The target is a DUF4404 family protein from a Chloroflexota bacterium.

Target sequence: MNKQQLHEKLEQLHAELQQAQTVDAGERELLRSLMKDIQELLDRPGDASAHQYHSLGERLSAALLRFELSHPALTASIAQAIDGLNRIGI

Starting binder, a nanobody numbered sequentially along its chain: QVQLQESGGGLVQAGGSLRLSCAASGTTSGIVILGWYRQAPGKERELVAGITRAGATLYADSVKSRFTISRDNAKNTVYLQMNSLKPEDTAVYYCAALVVYGGLSRYWGQGTQVTVSS

Structure prediction before any mutation:
């Protein structure tokens, strides 16, 4: 597993976050924040630091906790992104 | 393979307190979340509180300010301090571990009964 495969998983997750339907303001802000973090990393993949990957991993774990019961379709994609981060050593 | 062992449940009067403990053992390196769920008779299992490896927490609205989740990372143990207990807190409380290793897996403890009498 390499950074290219991780970024493909992040692109998939970003697309799924865009399609997520929620009326909860807290969930909307969490989705917006995750999409921003993912987009920033994808826009400049050669500039991404270990700090950015680690920070994304922490935020993905918090999102998994928030959405685990309420948005099961998202939890699979979130888990794939976390797995990708683990495989590159973050 | 993760094993979870709960302790600390019991019978308590309304207004009282209990502390639940859950020790995780086995292959614990992939655990991203430790948490507590509960299930009352005739109801679906619901999240009570969860904590990430880095210490981020989430609480169900019904228990916020009354319950506190914490963890000891060295022991892979999670705790739930339950204060100001109400009869509606009566349920079986389950420890859970969410593990990411190629995919998402959930491991559950056997559950511990909490009964709050009025």
């Amino acid at each position: 597993m390499n950074k290219q495969q991780l970024h493909e998983k992040l692109e998939q997750l970003h697309a799924e976050l865009q399609q997520a339907q929620t009326v909860d303001a807290g969930e909307r802000e969490l989705l917006r924040s995750l999409m921003k973090d993912i987009q920033e990393l994808l826009d400049r993949p050669g500039d991404a630091s270990a700090h950015q990957y680690h920070s994304l991993g922490e935020r993905l774990s918090a999102a998994l906790l928030r959405f685990e019961l309420s948005h099961p379709a998202l939890t699979a994609s979130i888990a794939q992104a976390i797995d990708g981060l683990n495989r590159i050593g973050i | 393979q993760v094993q979870l062992q709960e302790s600390g449940g019991g019978l308590v009067q309304a207004g009282g307190s209990l502390r639940l403990s859950c020790a995780a053992s086995g292959t614990t390196s992939g655990i991203v979340i430790l948490g507590w769920y509960r299930q009352a008779p005739g109801k679906e299992r619901e999240l009570v509180a969860g904590i990430t490896r880095a210490g981020a927490t989430l609480y169900a609205d019904s228990v916020k300010s009354r319950f506190t989740i914490s963890r000891d990372n060295a022991k892979n143990t999670v705790y739930l301090q339950m204060n100001s207990l109400k009869p509606e807190d009566t349920a079986v409380y389950y420890c859970a571990a969410l593990v990411v290793y190629g995919g998402l897996s959930r491991y559950w403890g056997q559950g511990t009964q909490v009964t709050v009498s009025s």

All the structures and binding outcomes here are computed predictions, and none comes from an experiment.

## Design 1: G50->F

Q: The binder's G50, in CDR2, only grazes target L65. What does G50->F do?

A: Computed binding goes down sharply, and the model finds no reliable placement for the binder. There may be too little room for the ring, or the backbone may need glycine here. The starting design remains the running best.

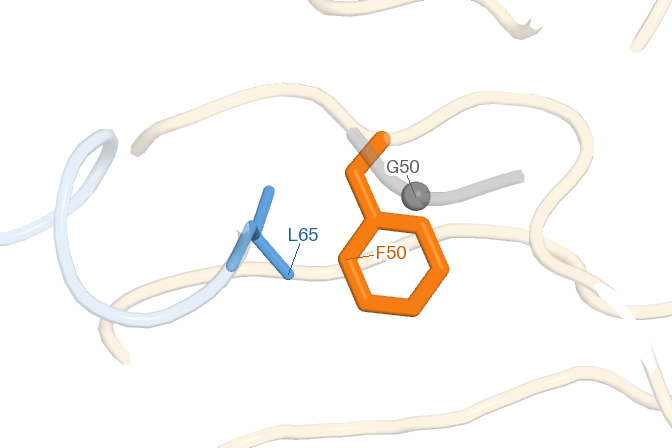
G50->F beside target L65, with the old residue in gray, the new one in orange and the target in blue. Each close-up shows one of several predicted models, with close polar atoms joined by dashes; the text counts only contacts that most of the models share.

## Design 2: A56->P

Q: Also in CDR2, A56 makes light contact with target L65. How does A56->P fare?

A: This design is less likely to bind, by the model, and is dropped. Proline makes no lasting contact with the target, and its ring may restrict the CDR2 backbone unfavorably.

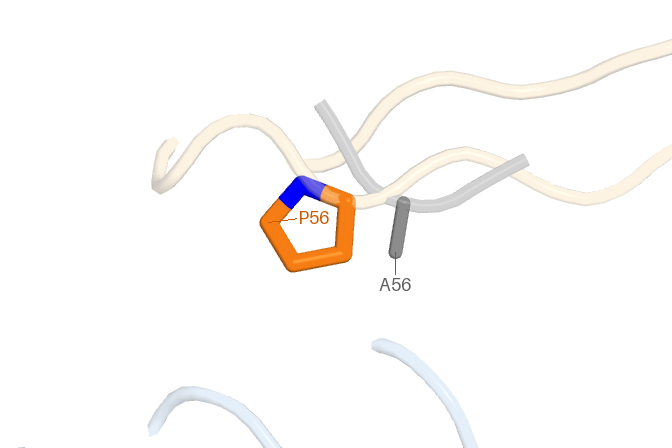
A56->P in the binder, with no target residue near enough to draw.

## Design 3: V100->I/G102->N/R106->N

Q: In CDR3, V100 rests against target A79, I82 and D83, the G102 backbone hydrogen-bonds to target Q80 and D83, and R106 forms a salt bridge with target E68. What follows from V100->I/G102->N/R106->N?

A: The combination is predicted to be very damaging and is discarded. No dependable complex emerges. Asparagine at 106 cannot supply the charge for a salt bridge, and the larger residues at 100 and 102 may crowd the loop, but these effects cannot be separated.

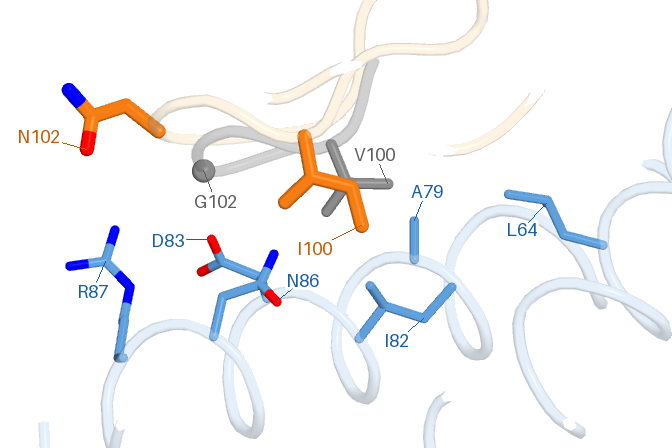
V100->I/G102->N laid onto the earlier design's pose, with target L64, A79, I82, D83, N86 and R87.

## Design 4: L58->F

Q: The binder's L58 lies against target L65 and R66. What is the effect of L58->F?

A: Computed binding goes down, so leucine stays. Phenylalanine touches the same residues, while binder I33 gains contact with target S61, and binder T52 meets target A62 and hydrogen-bonds to target E58. These added contacts do not explain the decline.

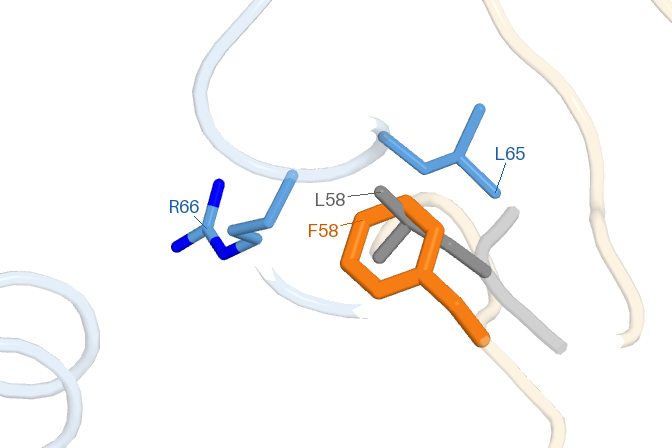
L58->F next to target L65 and R66.

## Design 5: G30->Y/L58->K/R106->K

Q: G30 in CDR1 has no consistent partner, binder L58 touches target L65 and R66, and binder R106 pairs with target E68. How does G30->Y/L58->K/R106->K compare with the start?

A: It is predicted to be advantageous and becomes the running best. Y30 reaches target N86, K58 lies on target L65 and hydrogen-bonds to the backbone of target R66, and K106 keeps the salt bridge. Binder V32 gains contact with target S61 and I82, though binder G102 loses its bond to target Q80. Tyrosine may extend the interface, and lysine at 58 offers a nonpolar stem with a polar tip, but no substitution can be credited alone.

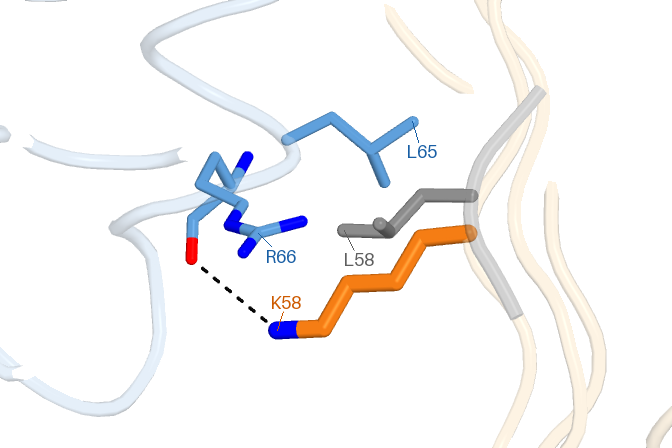
L58->K next to target L65 and R66.

## Design 6: Y30->F/G50->S

Q: Binder Y30 now leans on target N86, while binder G50 brushes target L65. What happens with Y30->F/G50->S?

A: By the model, the design is much less likely to bind, and it is set aside. Both positions keep their contacts, but hydrogen bonds disappear between binder Y37 and target E68, and between binder K58 and the target R66 backbone. Either the lost hydroxyl at 30 or the added side chain at 50 could be altering the fit.

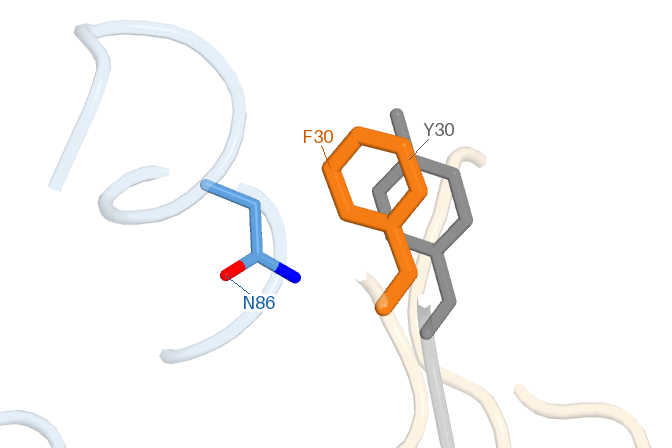
Y30->F beside target N86.

## Design 7: V32->T/G103->S

Q: V32 in CDR1 contacts target S61 and I82, and G103 in CDR3 has no regular contact. What comes of V32->T/G103->S?

A: Computed binding goes up, and both substitutions are carried forward. T32 sits against target S61 and L64, S103 skims target Q80, and the binder's G102 backbone regains its hydrogen bond to that glutamine. Small hydroxyl-bearing side chains may suit these partly polar surroundings, although either substitution could account for the gain.

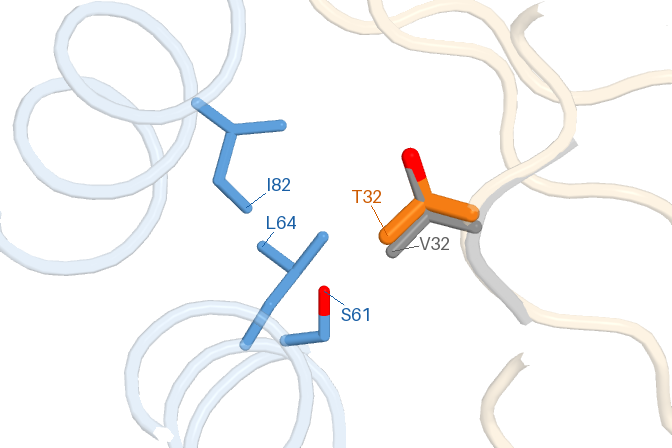
V32->T among target S61, L64 and I82.

## Design 8: L98->W

Q: L98 in CDR3 rests against target E68. What does the model make of L98->W?

A: The substitution is predicted to be advantageous, giving a new running best. Tryptophan spans target L64 and L65 as well as E68. Its broad ring probably buries more of this hydrophobic helix surface, outweighing the loss of the hydrogen bond from binder Y37 to target E68.

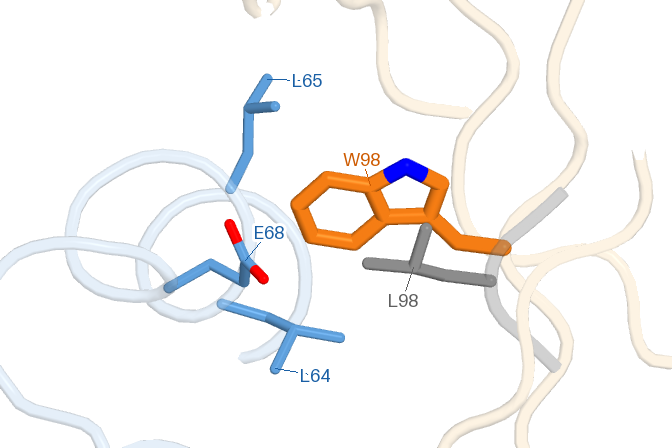
L98->W with target L64, L65 and E68.

## Design 9: G50->L/K58->L

Q: Target L65 is touched faintly by binder G50 and more fully by binder K58. What if both become leucine, in G50->L/K58->L?

A: Computed binding goes down, and the running best is unchanged. Both leucines lie against target L65, so hydrophobic contact there is not sufficient. The cost may come from losing glycine at 50, the lysine's polar tip at 58, or both.

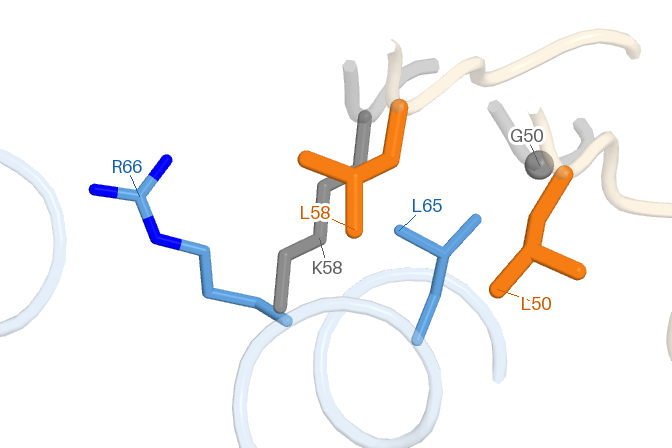
G50->L/K58->L near target L65 and R66.

## Design 10: Y30->V/A54->V/A56->E

Q: Binder Y30 meets target N86, binder A54 meets target E58, and binder A56 grazes target A62 and L65. How does Y30->V/A54->V/A56->E turn out?

A: It is predicted to be severely damaging and is not kept. V30 loses touch with the target, and binder V100 loses a backbone hydrogen bond to target N86. V54 still contacts target E58, while E56 lies on target A62. Lost contact around N86 is a plausible cause, as is added negative charge in the vicinity of E58.

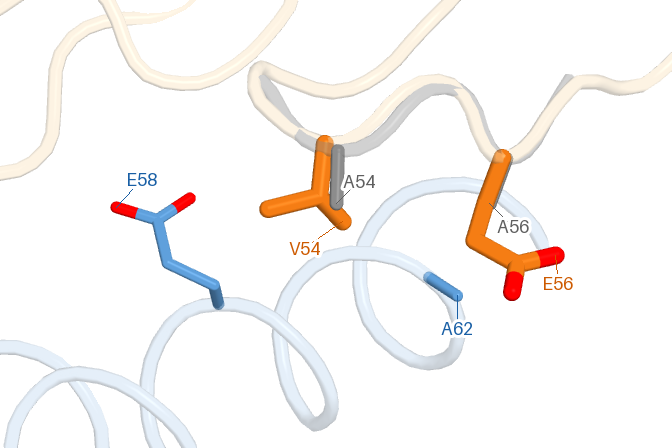
A54->V/A56->E with target E58 and A62.

## Design 11: S103->N

Q: The binder's S103 only just reaches target Q80. What does S103->N bring?

A: Computed binding stays about level, and serine is retained. The longer asparagine hydrogen-bonds to target Q80, but this bond may do little more than replace bonds to water.

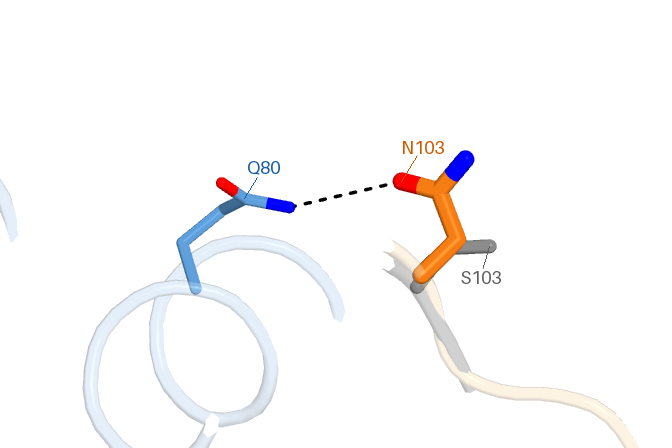
S103->N beside target Q80.

## Design 12: T52->D/G55->N

Q: In CDR2, T52 sits against target S61, and G55 makes no sustained contact. What is predicted for T52->D/G55->N?

A: A large fall in computed binding rules the pair out. The contacts at both positions are unchanged and offer no explanation. Aspartate may be repelled by target E58, or the CDR2 turn may depend on glycine's flexibility.

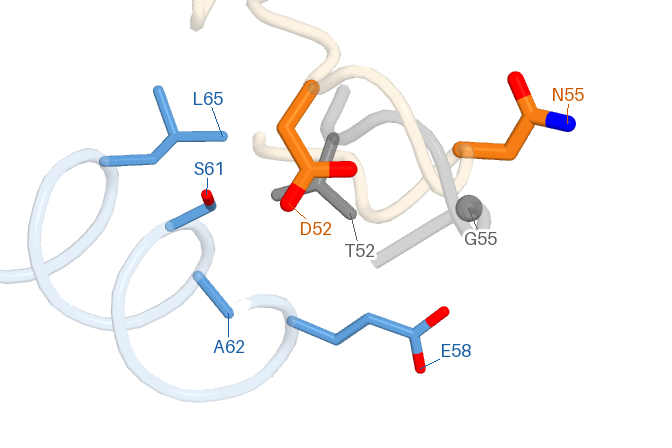
T52->D/G55->N with target E58, S61, A62 and L65.

## Design 13: G50->Q/Y101->F/K106->W

Q: Binder G50 and Y101 lightly touch target L65 and D83, respectively, and binder K106 forms a salt bridge with target E68. Where does G50->Q/Y101->F/K106->W lead?

A: The design is far less likely to bind, by the model, and is dropped. Its position on the target is too uncertain for contacts to be assigned. Tryptophan removes the charge that pairs with target E68, and position 50 again loses glycine, so either may contribute.

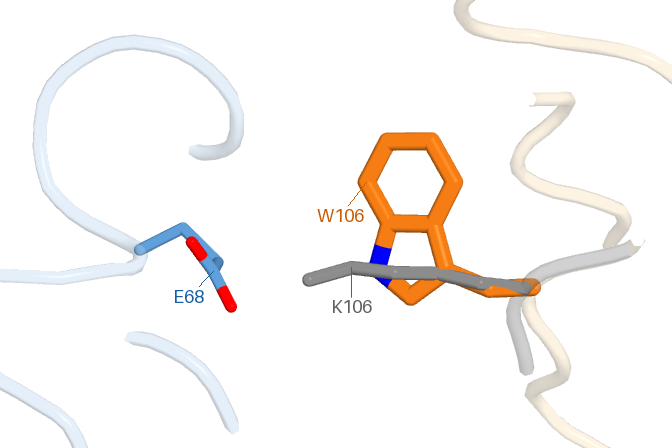
K106->W laid onto the earlier design's pose, beside target E68.

## Design 14: G50->R/T52->S/Y101->G

Q: Binder T52 rests on target S61, while binder G50 and Y101 have marginal contacts with target L65 and D83. What about G50->R/T52->S/Y101->G?

A: These substitutions are predicted to be highly damaging, and none is kept. The model cannot settle on a bound arrangement. Arginine may be hard to accommodate at 50, and glycine at 101 could loosen CDR3.

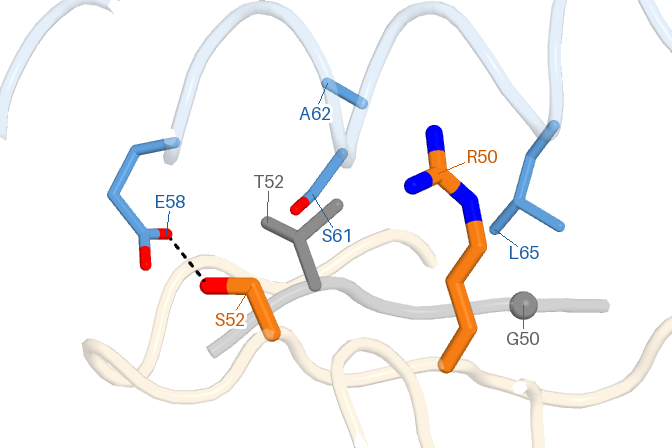
G50->R/T52->S with target E58, S61, A62 and L65.

## Design 15: T32->L/G50->I/A54->L

Q: Binder T32 and A54 contact target S61 and E58, respectively, and binder G50 skims target L65. How do the larger hydrophobic residues of T32->L/G50->I/A54->L perform?

A: Computed binding goes down steeply, leaving the running best in place. No trustworthy complex is obtained. Crowding is a reasonable guess, and the result matches the other designs that replace G50, though the two leucines may share the blame.

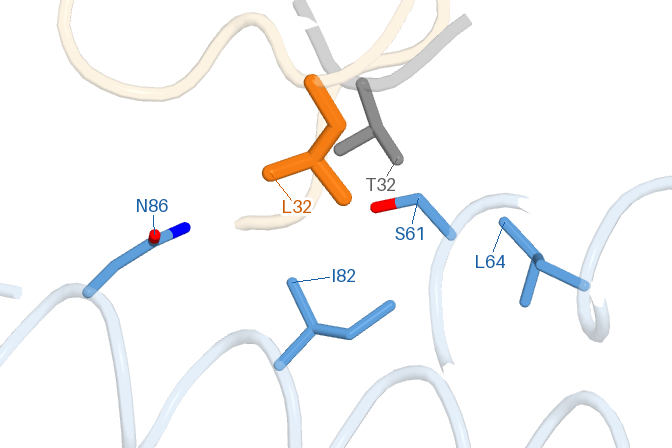
T32->L among target S61, L64, I82 and N86.

## Design 16: Y30->R/I33->V/I51->L

Q: Binder Y30 touches target N86, binder I33 lies across target L64 and L65, and binder I51 brushes that same L65. What results from Y30->R/I33->V/I51->L?

A: The set is predicted to be tolerated, with no clear gain, and is not adopted. R30 keeps contact with target N86 and adds a salt bridge to target D83. The shorter V33 retains target L65 but loses L64, and L51 remains peripheral. Gains and losses may cancel.

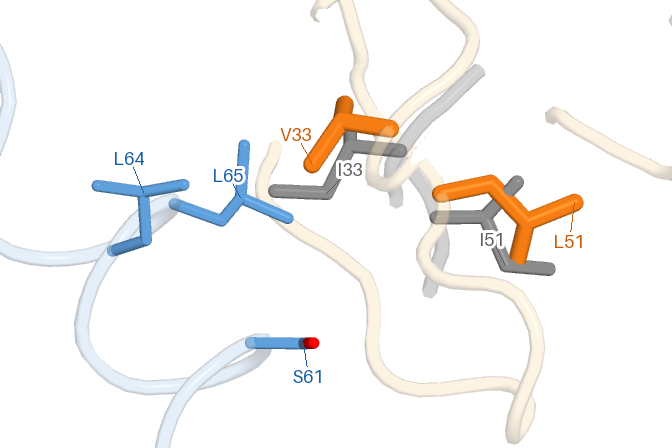
I33->V/I51->L near target S61, L64 and L65.

## Design 17: T52->R/L104->S

Q: Binder T52 contacts target S61, and binder L104 contacts target L64. What changes with T52->R/L104->S?

A: By the model, the design is about as likely to bind, so the running best stands. The binder shifts, with R52 reaching target I82 and hydrogen-bonding to target N86, and S104 hydrogen-bonding to target Q80 and the target A76 backbone. Binder Y30 and A54 lose their partners. The new contacts appear to compensate, in a different arrangement.

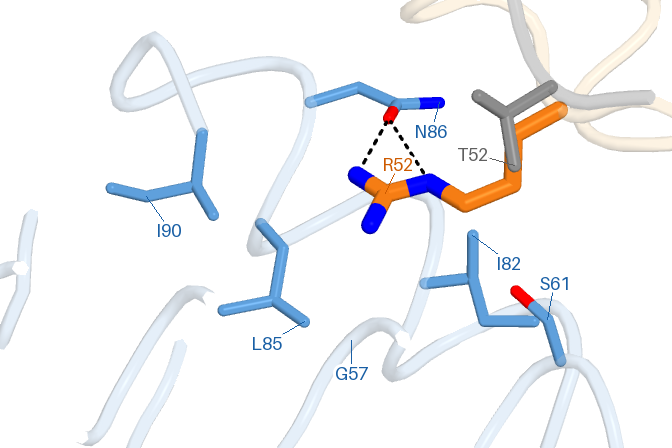
T52->R with the old binder laid onto the new pose, showing target G57, S61, I82, L85, N86 and I90.

## Design 18: S103->H

Q: Binder S103 has a glancing contact with target Q80. How does S103->H compare?

A: It is predicted to be tolerated, with little change, and serine stays. Histidine also just grazes target Q80, which suggests that this position lies at the edge of the interface and has room for varied polar side chains.

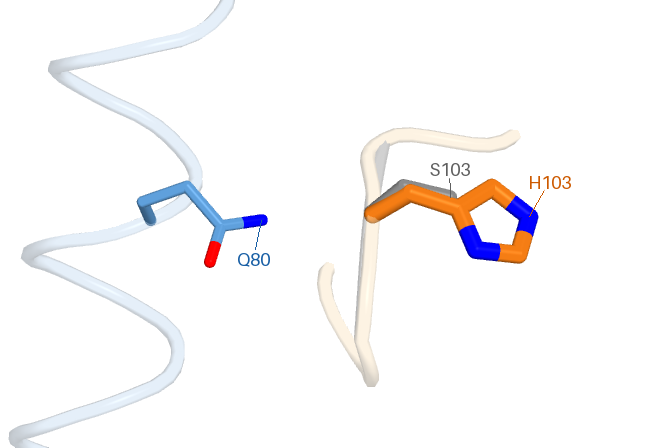
S103->H beside target Q80.

## The overall best

Design 8 is the overall best and is far more likely to bind than the start, by the model. It carries G30->Y/V32->T/L58->K/L98->W/G103->S/R106->K, and its interface is predicted with confidence.

Final sequence: QVQLQESGGGLVQAGGSLRLSCAASGTTSYITILGWYRQAPGKERELVAGITRAGATKYADSVKSRFTISRDNAKNTVYLQMNSLKPEDTAVYYCAAWVVYGSLSKYWGQGTQVTVSS

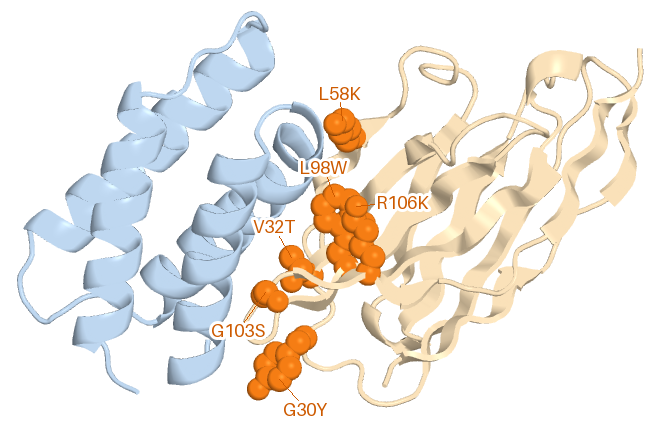
The whole final complex, with the target in pale blue, the binder in pale orange and the side chains that differ from the start as orange spheres.

## What this target wants from a binder

The predictions favor hydrophobic cover over target L64 and L65, supplied by binder I33, W98, L104 and the stem of K58. Tryptophan at 98 is the only gain traced to a single substitution. Binder V100 covers target A79, I82 and D83, while backbone hydrogen bonds from binder V100 and G102 tie CDR3 to target N86, Q80 and D83.

Around this core, the favored designs have a positive side chain at binder position 106 facing target E68, a long side chain such as tyrosine or arginine at 30 reaching target N86, and small residues at 32, 52 and 54 against target S61 and E58. Arginine at 52 is tolerated alongside serine at 104, with a shifted pose. Binder position 103 accepts serine, asparagine or histidine.

The predictions argue most consistently against replacing binder G50: computed binding goes down in every design that does so, although only phenylalanine is tested alone. They also disfavor proline at 56 and phenylalanine at 58. On evidence from combined substitutions only, they discourage removing the positive charge at 106 and placing acidic residues at 52 or 56.